The target was a Nudix hydrolase domain-containing protein from Enterococcus.

Target sequence: MTRSFPVQLTCMCLIRNQRNEVLIQDRQKKDWPGWTFPGGHVEATESMTEAVIREIKEETGLIIAPKLMGIAEWLNKSDGSRELCGIFLAQVTTEPTVMTEGRLFWLPEKELSQVKLAGTLSDVLPVFYGEKTQYFQDNRP

Starting minibinder sequence: MSRFSPEFRKKPEYLNAVANVRNALAQSPNSEDVMHIARVVGDPIVMDVAEELTAERDAEQARRQ

Predicted complex (target, then binder):
Amino acid sequence: MTRSFPVQLTCMCLIRNQRNEVLIQDRQKKDWPGWTFPGGHVEATESMTEAVIREIKEETGLIIAPKLMGIAEWLNKSDGSRELCGIFLAQVTTEPTVMTEGRLFWLPEKELSQVKLAGTLSDVLPVFYGEKTQYFQDNRP
Amino acid sequence: MSRFSPEFRKKPEYLNAVANVRNALAQSPNSEDVMHIARVVGDPIVMDVAEELTAERDAEQARRQ
């Protein structure tokens, strides 16, 4: 076993408004079914916190003060890579002004358990809620 | 002082920046964190607003000390 291996660094943010709703992103891509939260890749010259601020601004127009809640990790079976995702929360009082990565809409937070979220995102929700600090899946297809 | 004219500051893009920076201020007790957010965003309107609103909050807090 090597002491190092390649990792994709990513970030994702559960954004709440004043109405107990969360911001959902529907990318409407057939190869990634289900709803997700805004986020993206961490670039080489930025921290995870900086990445989530940049990605949210680019994808939604919102400016956030994010709180890091923990991490999620997946091992990808297709290429053996690992994803390490920073899991963030933010609160906003403004509305998205752009939708660069697909449709954005507000969903009542209590309905999250009733919708199809992308991949294993439903299992990551305890990290977003501060109930756990870590999530790991070793067999993502 | 703002780098933008009073007429420009009535435009929706400027008003939206004000609202977003106020949101960040409400969630960030440390004005340096708001300035860092503004630098990451890299928008001159956002930077102008962040400079003004953090200075106003810092001055107000100093008067209450």

Nothing was measured in the laboratory; all structures and outcomes were computational predictions.

The first candidate carried N23A, which the model estimated to diminish binding. In the starting design, N23 on the binder's second helix hydrogen-bonded to the backbone of target residues Q91 and T93 and rested against V92. Alanine touched target T93 but had no polar side-chain group with which to replace those bonds, and their loss probably accounted for the decline. The starting design remained the current lead.

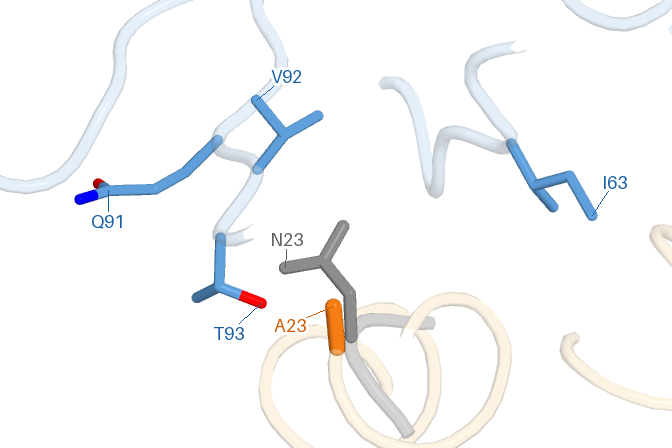
Close-up of N23A, with the old side chain in gray, the new one in orange and target residues I63, Q91, V92 and T93 in blue. Throughout, dashed lines are the polar contacts of just the one model drawn; only those that persist from model to model count as bonds in the text.

For N20F, the prediction was binding much weaker than that of the current lead. Binder N20, also on the second helix, lay against target loop residues I63 and T94, forming hydrogen bonds to the I63 backbone and to T94. With phenylalanine in its place, the binder could not be positioned reliably. A bulky ring lacking the amide's donor and acceptor was presumably a poor partner for these polar groups.

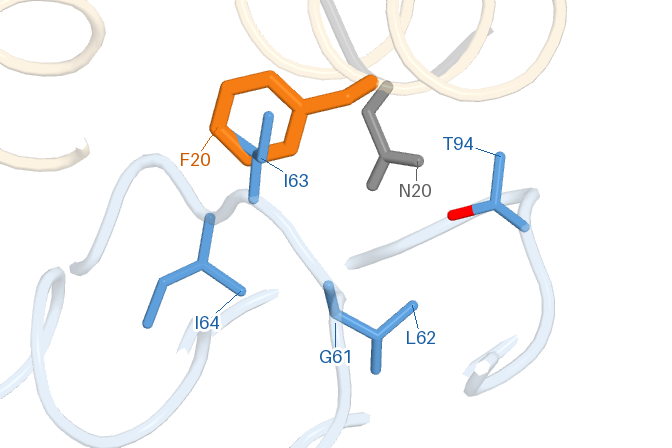
N20F laid onto the earlier design's pose, with target residues G61, L62, I63, I64 and T94.

If tested, I37L would be expected to fall far behind the current lead. Binder I37, on the third helix, made nonpolar contacts with target I53 and A65. Leucine kept only the A65 contact, and although binder N23 gained a contact with target T93, binder N20 lost its hydrogen bond to the target I63 backbone. Because leucine and isoleucine differ only in branching, the result suggested that shape mattered here as well as hydrophobicity.

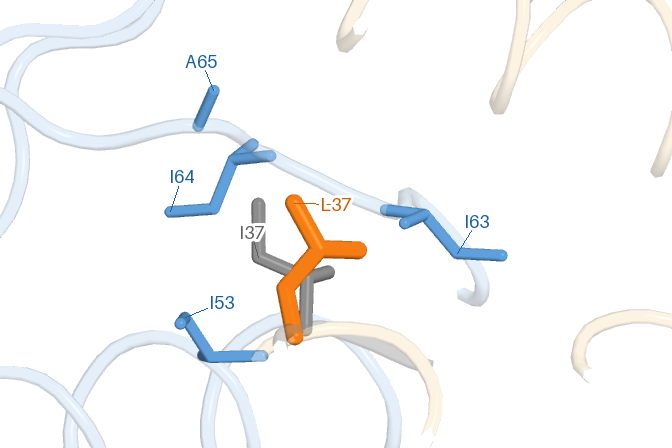
Close-up of I37L with target residues I53, I63, I64 and A65.

Predicted affinity for the S28L candidate dropped sharply. S28 lay in a binder loop and only grazed target A65, while the leucine variant yielded no dependable model of the complex. So faint an original contact did not explain so large an effect, although the loop may have needed a small residue to hold its shape.

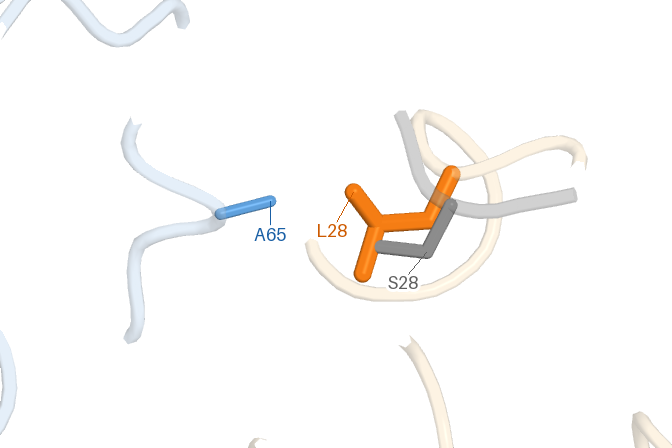
Close-up of S28L with target residue A65.

The I37Y candidate's modelled grip on the target was far looser than before. Tyrosine preserved the contacts with target I53 and A65, and also lay against I64 and hydrogen-bonded to its backbone. The binder shifted, however: its N16 formed new hydrogen bonds to target I63 and T93, while its N20 lost its packing against target I63 and T94 and its bond to T94. Accommodating the larger ring apparently cost more than the new bonds returned.

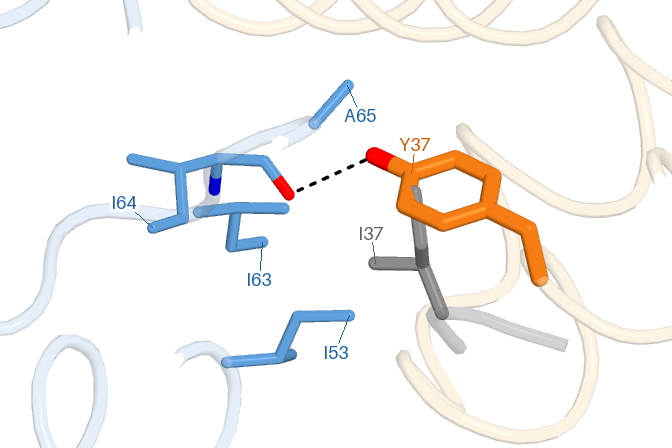
Close-up of I37Y with target residues I53, I63, I64 and A65.

The model estimated that N20Q boosted binding. Glutamine retained the asparagine's hydrogen bonds to the target I63 backbone and to T94, still lay against both residues, and additionally reached target L62. Its extra methylene group plausibly let the side chain cover more of the target loop while presenting the same amide chemistry. The substitution was carried forward, and this candidate became the current lead.

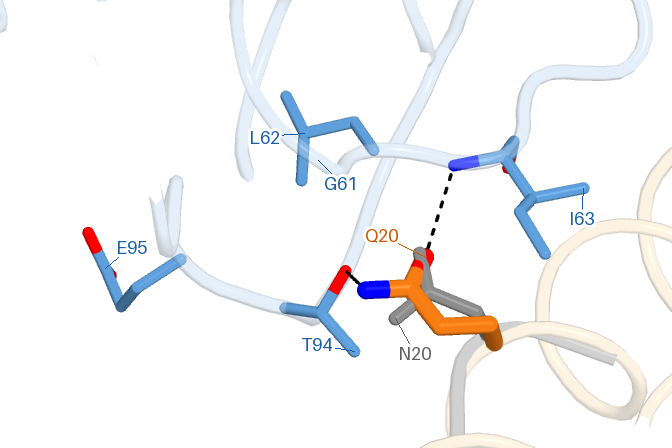
Close-up of N20Q with target residues G61, L62, I63, T94 and E95.

For H36R, the computed verdict was weakened binding relative to the current lead. H36, on the binder's third helix, rested against E50 on a target helix and hydrogen-bonded to it. Arginine could in principle have formed a salt bridge with that glutamate, yet it made no persistent contact with the target. The compact histidine ring seemed better placed to meet E50 than a long, flexible side chain, even one of complementary charge.

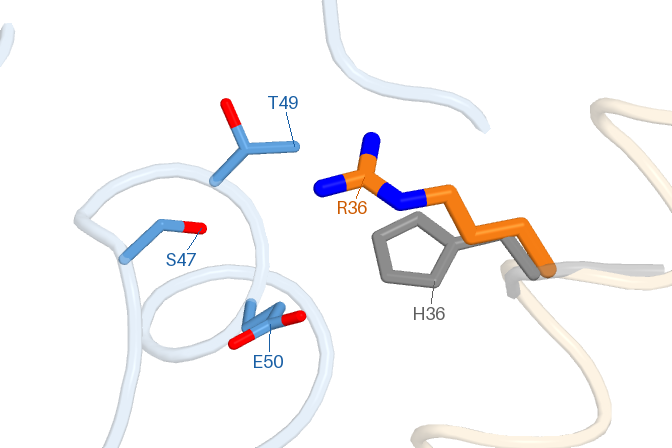
Close-up of H36R with target residues S47, T49 and E50.

In a test, Q20M would be expected to trail the current lead by a wide margin. Binder Q20 had linked target L62 and I63 with T94 through a mixture of packing and hydrogen bonds, whereas the methionine variant had no well-defined placement. Methionine is similar to glutamine in length and flexibility but lacks the amide, which suggested that reach alone was insufficient at this position.

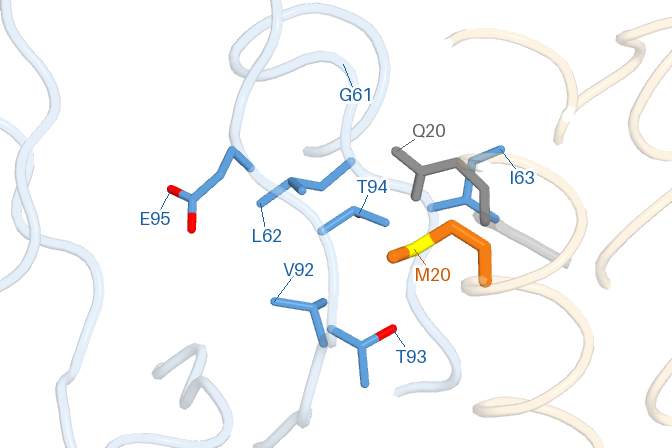
Close-up of Q20M with target residues including G61, L62, I63 and T94.

Predicted affinity fell steeply with S28F. Phenylalanine made a fuller contact with target A65 than serine had, but nearby interactions were rearranged. Binder N23 moved its packing from target V92 to T93 and lost its hydrogen bond to the T93 backbone. Binder Q27 exchanged packing against target Q91 for a bond to that residue's backbone and a contact with A65. These mixed changes did not clearly account for the size of the loss.

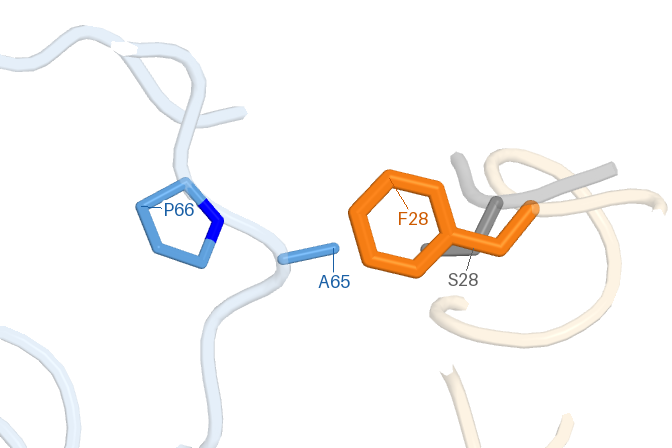
Close-up of S28F with target residues A65 and P66.

With S28D, the binder's computed hold on the target was looser than before. Serine's marginal contact with target A65 gave way to no lasting contact at all, and binder Q20 no longer lay against target L62. The penalty was smaller than with leucine or phenylalanine, consistent with a loop position that disfavored added bulk, although an effect of the negative charge could not be excluded.

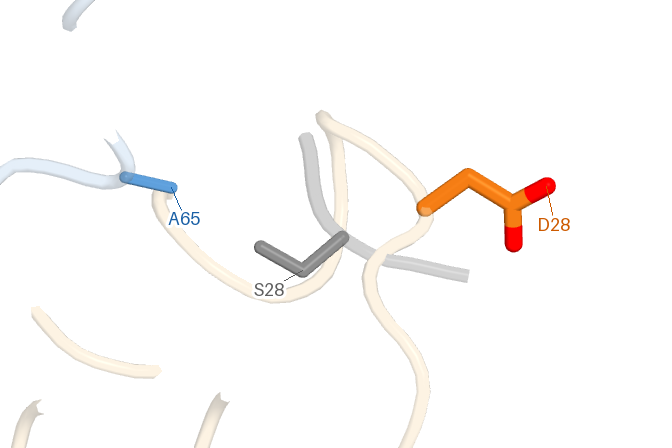
Close-up of S28D with target residue A65.

According to the model, Q20I greatly diminished binding. Where glutamine had hydrogen-bonded to the target I63 backbone and to T94, isoleucine left the arrangement of the complex uncertain. Its branched hydrocarbon side chain could supply neither bond, so the result supported the inference, drawn from phenylalanine and methionine, that this position depended on an amide.

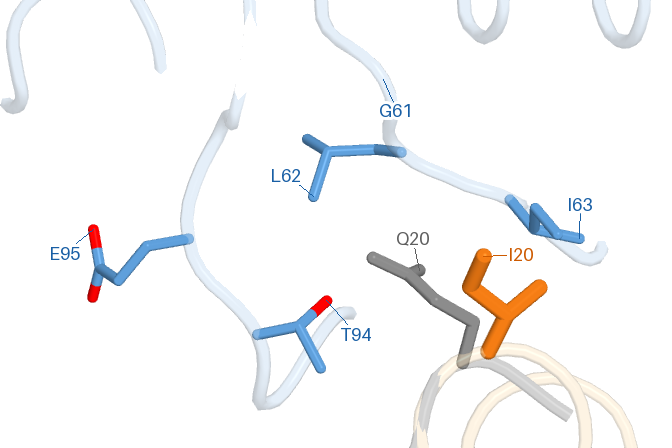
Q20I laid onto the earlier design's pose, with target residues G61, L62, I63, T94 and E95.

For I37A, the prediction was severely weakened binding relative to the current lead. Isoleucine had spanned target I53 and A65, and once it was cut back to a methyl group the model found no trustworthy binding arrangement. Alanine was probably too short to cover this nonpolar patch. Together with the leucine and tyrosine results, this pointed to a narrow requirement for both size and shape.

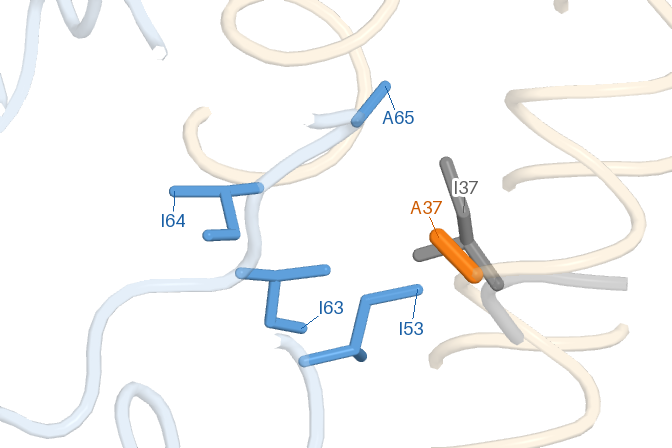
Close-up of I37A with target residues I53, I63, I64 and A65.

If tested in the design containing Q20, S28L would be expected to finish far behind the current lead. As in the starting design, replacing the serine that brushed target A65 left the binder without a reliable position. The predicted benefit of glutamine at position 20 thus did not make leucine tolerable in the loop, and the contacts again offered little explanation.

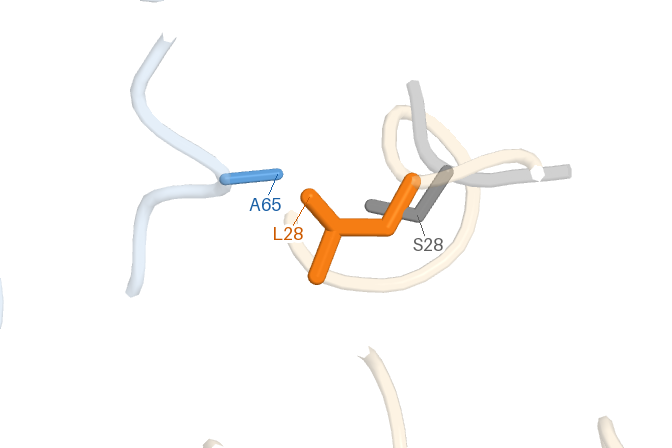
S28L laid onto the earlier design's pose, with target residue A65.

When I37L was combined with Q20, predicted affinity went down. Leucine again touched target A65 but not I53, while binder N23 gained packing against target T93 and lost its hydrogen bond to that residue's backbone. The decline was less severe than in the starting design. Both backgrounds shared the missing I53 contact, making it a likely contributor.

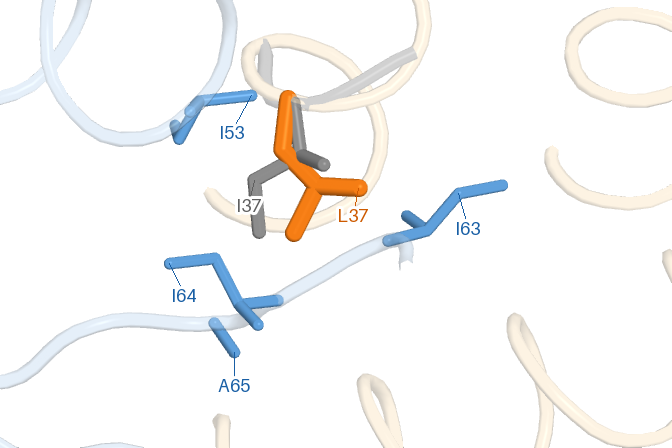
Close-up of I37L with target residues I53, I63, I64 and A65.

The V21I candidate's predicted grip on the target was tighter than before. V21, on the binder's second helix, had made no sustained target contact, and isoleucine, one carbon larger, just reached target I63. Elsewhere, binder V40 gained packing against target R54 relative to the current lead, and binder Q27 traded packing against target Q91 for a hydrogen bond to its backbone. Binder N23 moved its packing from target V92 to T93 and lost its bond to the T93 backbone. Since the direct contact was so light, the gain may have come from a subtle reseating of the helices. This candidate, carrying N20Q/V21I, became the current lead.

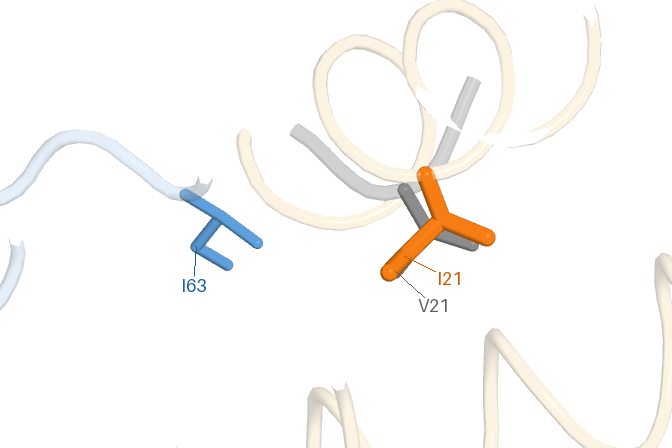
Close-up of V21I with target residue I63.

The model estimated that Q20Y reduced binding drastically. In the current lead, binder Q20 hydrogen-bonded to the backbone of target G61 as well as I63, while keeping its bond to T94 and its packing against L62, I63 and T94. The tyrosine variant could not be placed with any certainty. A hydroxyl at the end of a large, rigid ring appeared unable to stand in for the amide.

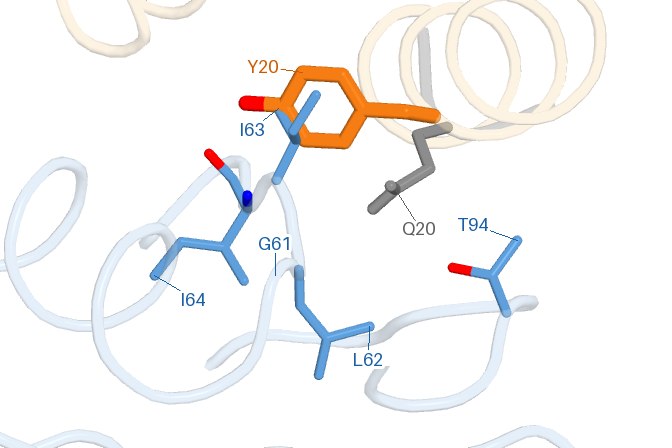
Q20Y laid onto the earlier design's pose, with target residues G61, L62, I63, I64 and T94.

For Q20N, which restored the starting residue while retaining I21, the computed verdict was weaker binding than in the current lead. Asparagine kept the hydrogen bonds and packing with target I63 and T94, but reached neither L62 nor the G61 backbone. Glutamine was therefore preferred with either valine or isoleucine beside it, most likely because of its greater length.

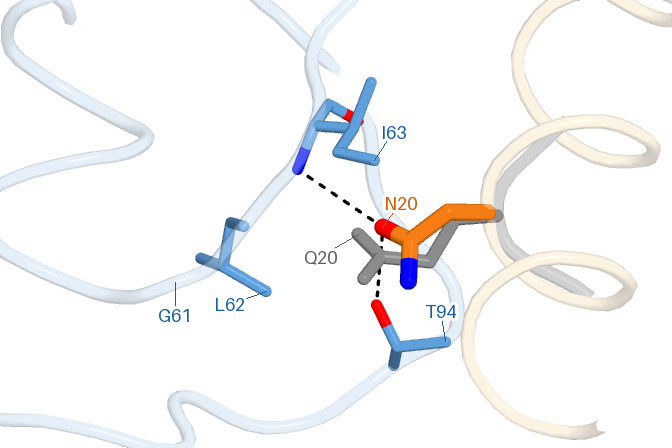
Close-up of Q20N with target residues G61, L62, I63 and T94.

If tested, A24M would be expected to come out behind the current lead. A24, on the binder's second helix, only skimmed target A65. Methionine instead settled against target I63, while binder V40 lost its contact with target R54. The longer side chain may have gained its own contact at the expense of the third helix's fit, and it was not retained.

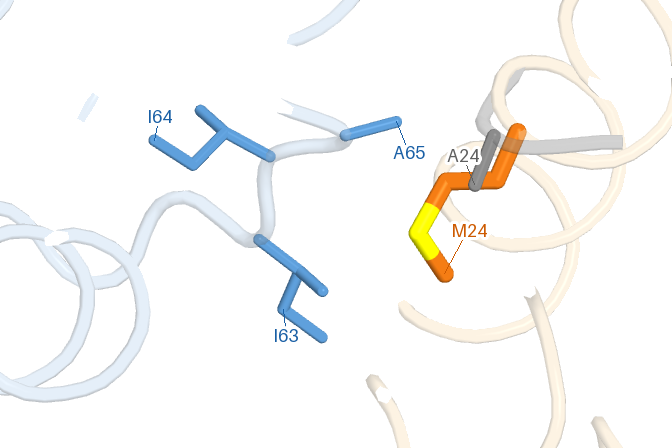
Close-up of A24M with target residues I63, I64 and A65.

The best design overall carried N20Q/V21I. It was predicted to bind far better than the starting design, and its interface was modelled with confidence.

Final minibinder sequence: MSRFSPEFRKKPEYLNAVAQIRNALAQSPNSEDVMHIARVVGDPIVMDVAEELTAERDAEQARRQ

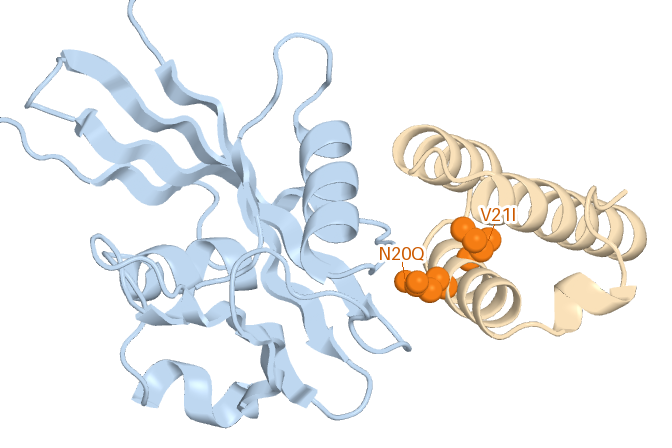
The whole final complex, with the target in pale blue, the binder in pale orange and the side chains changed by N20Q/V21I as orange spheres.

Taken together, the predictions favored a binder that offered amide side chains to the target's backbone and closely fitted nonpolar residues to the adjoining surface. On the second helix, position 20 was best served by glutamine, which joined target G61, L62 and I63 to T94. Asparagine was a weaker alternative, and the aromatic and hydrophobic replacements were all strongly disfavored. Binder N23 and Q27 both hydrogen-bonded to the target Q91 backbone, and asparagine was preferred to alanine at position 23. Isoleucine was favored over valine at position 21, despite making little direct contact.

On the third helix, the predictions favored histidine over arginine at position 36, opposite target E50, and isoleucine at position 37, against target I53 and A65, where smaller, larger and differently branched residues all fared worse. Binder valines completed the interface, with V40 against target E50, I53 and R54, V41 against target K57 and I63, and V46, on the fourth helix, against target I63. These three and binder Q27 were never varied, so their preferences remained unknown. At the margins of contact, the predictions favored keeping binder A24 and S28 small and avoiding added bulk, even where a larger side chain touched more of the target.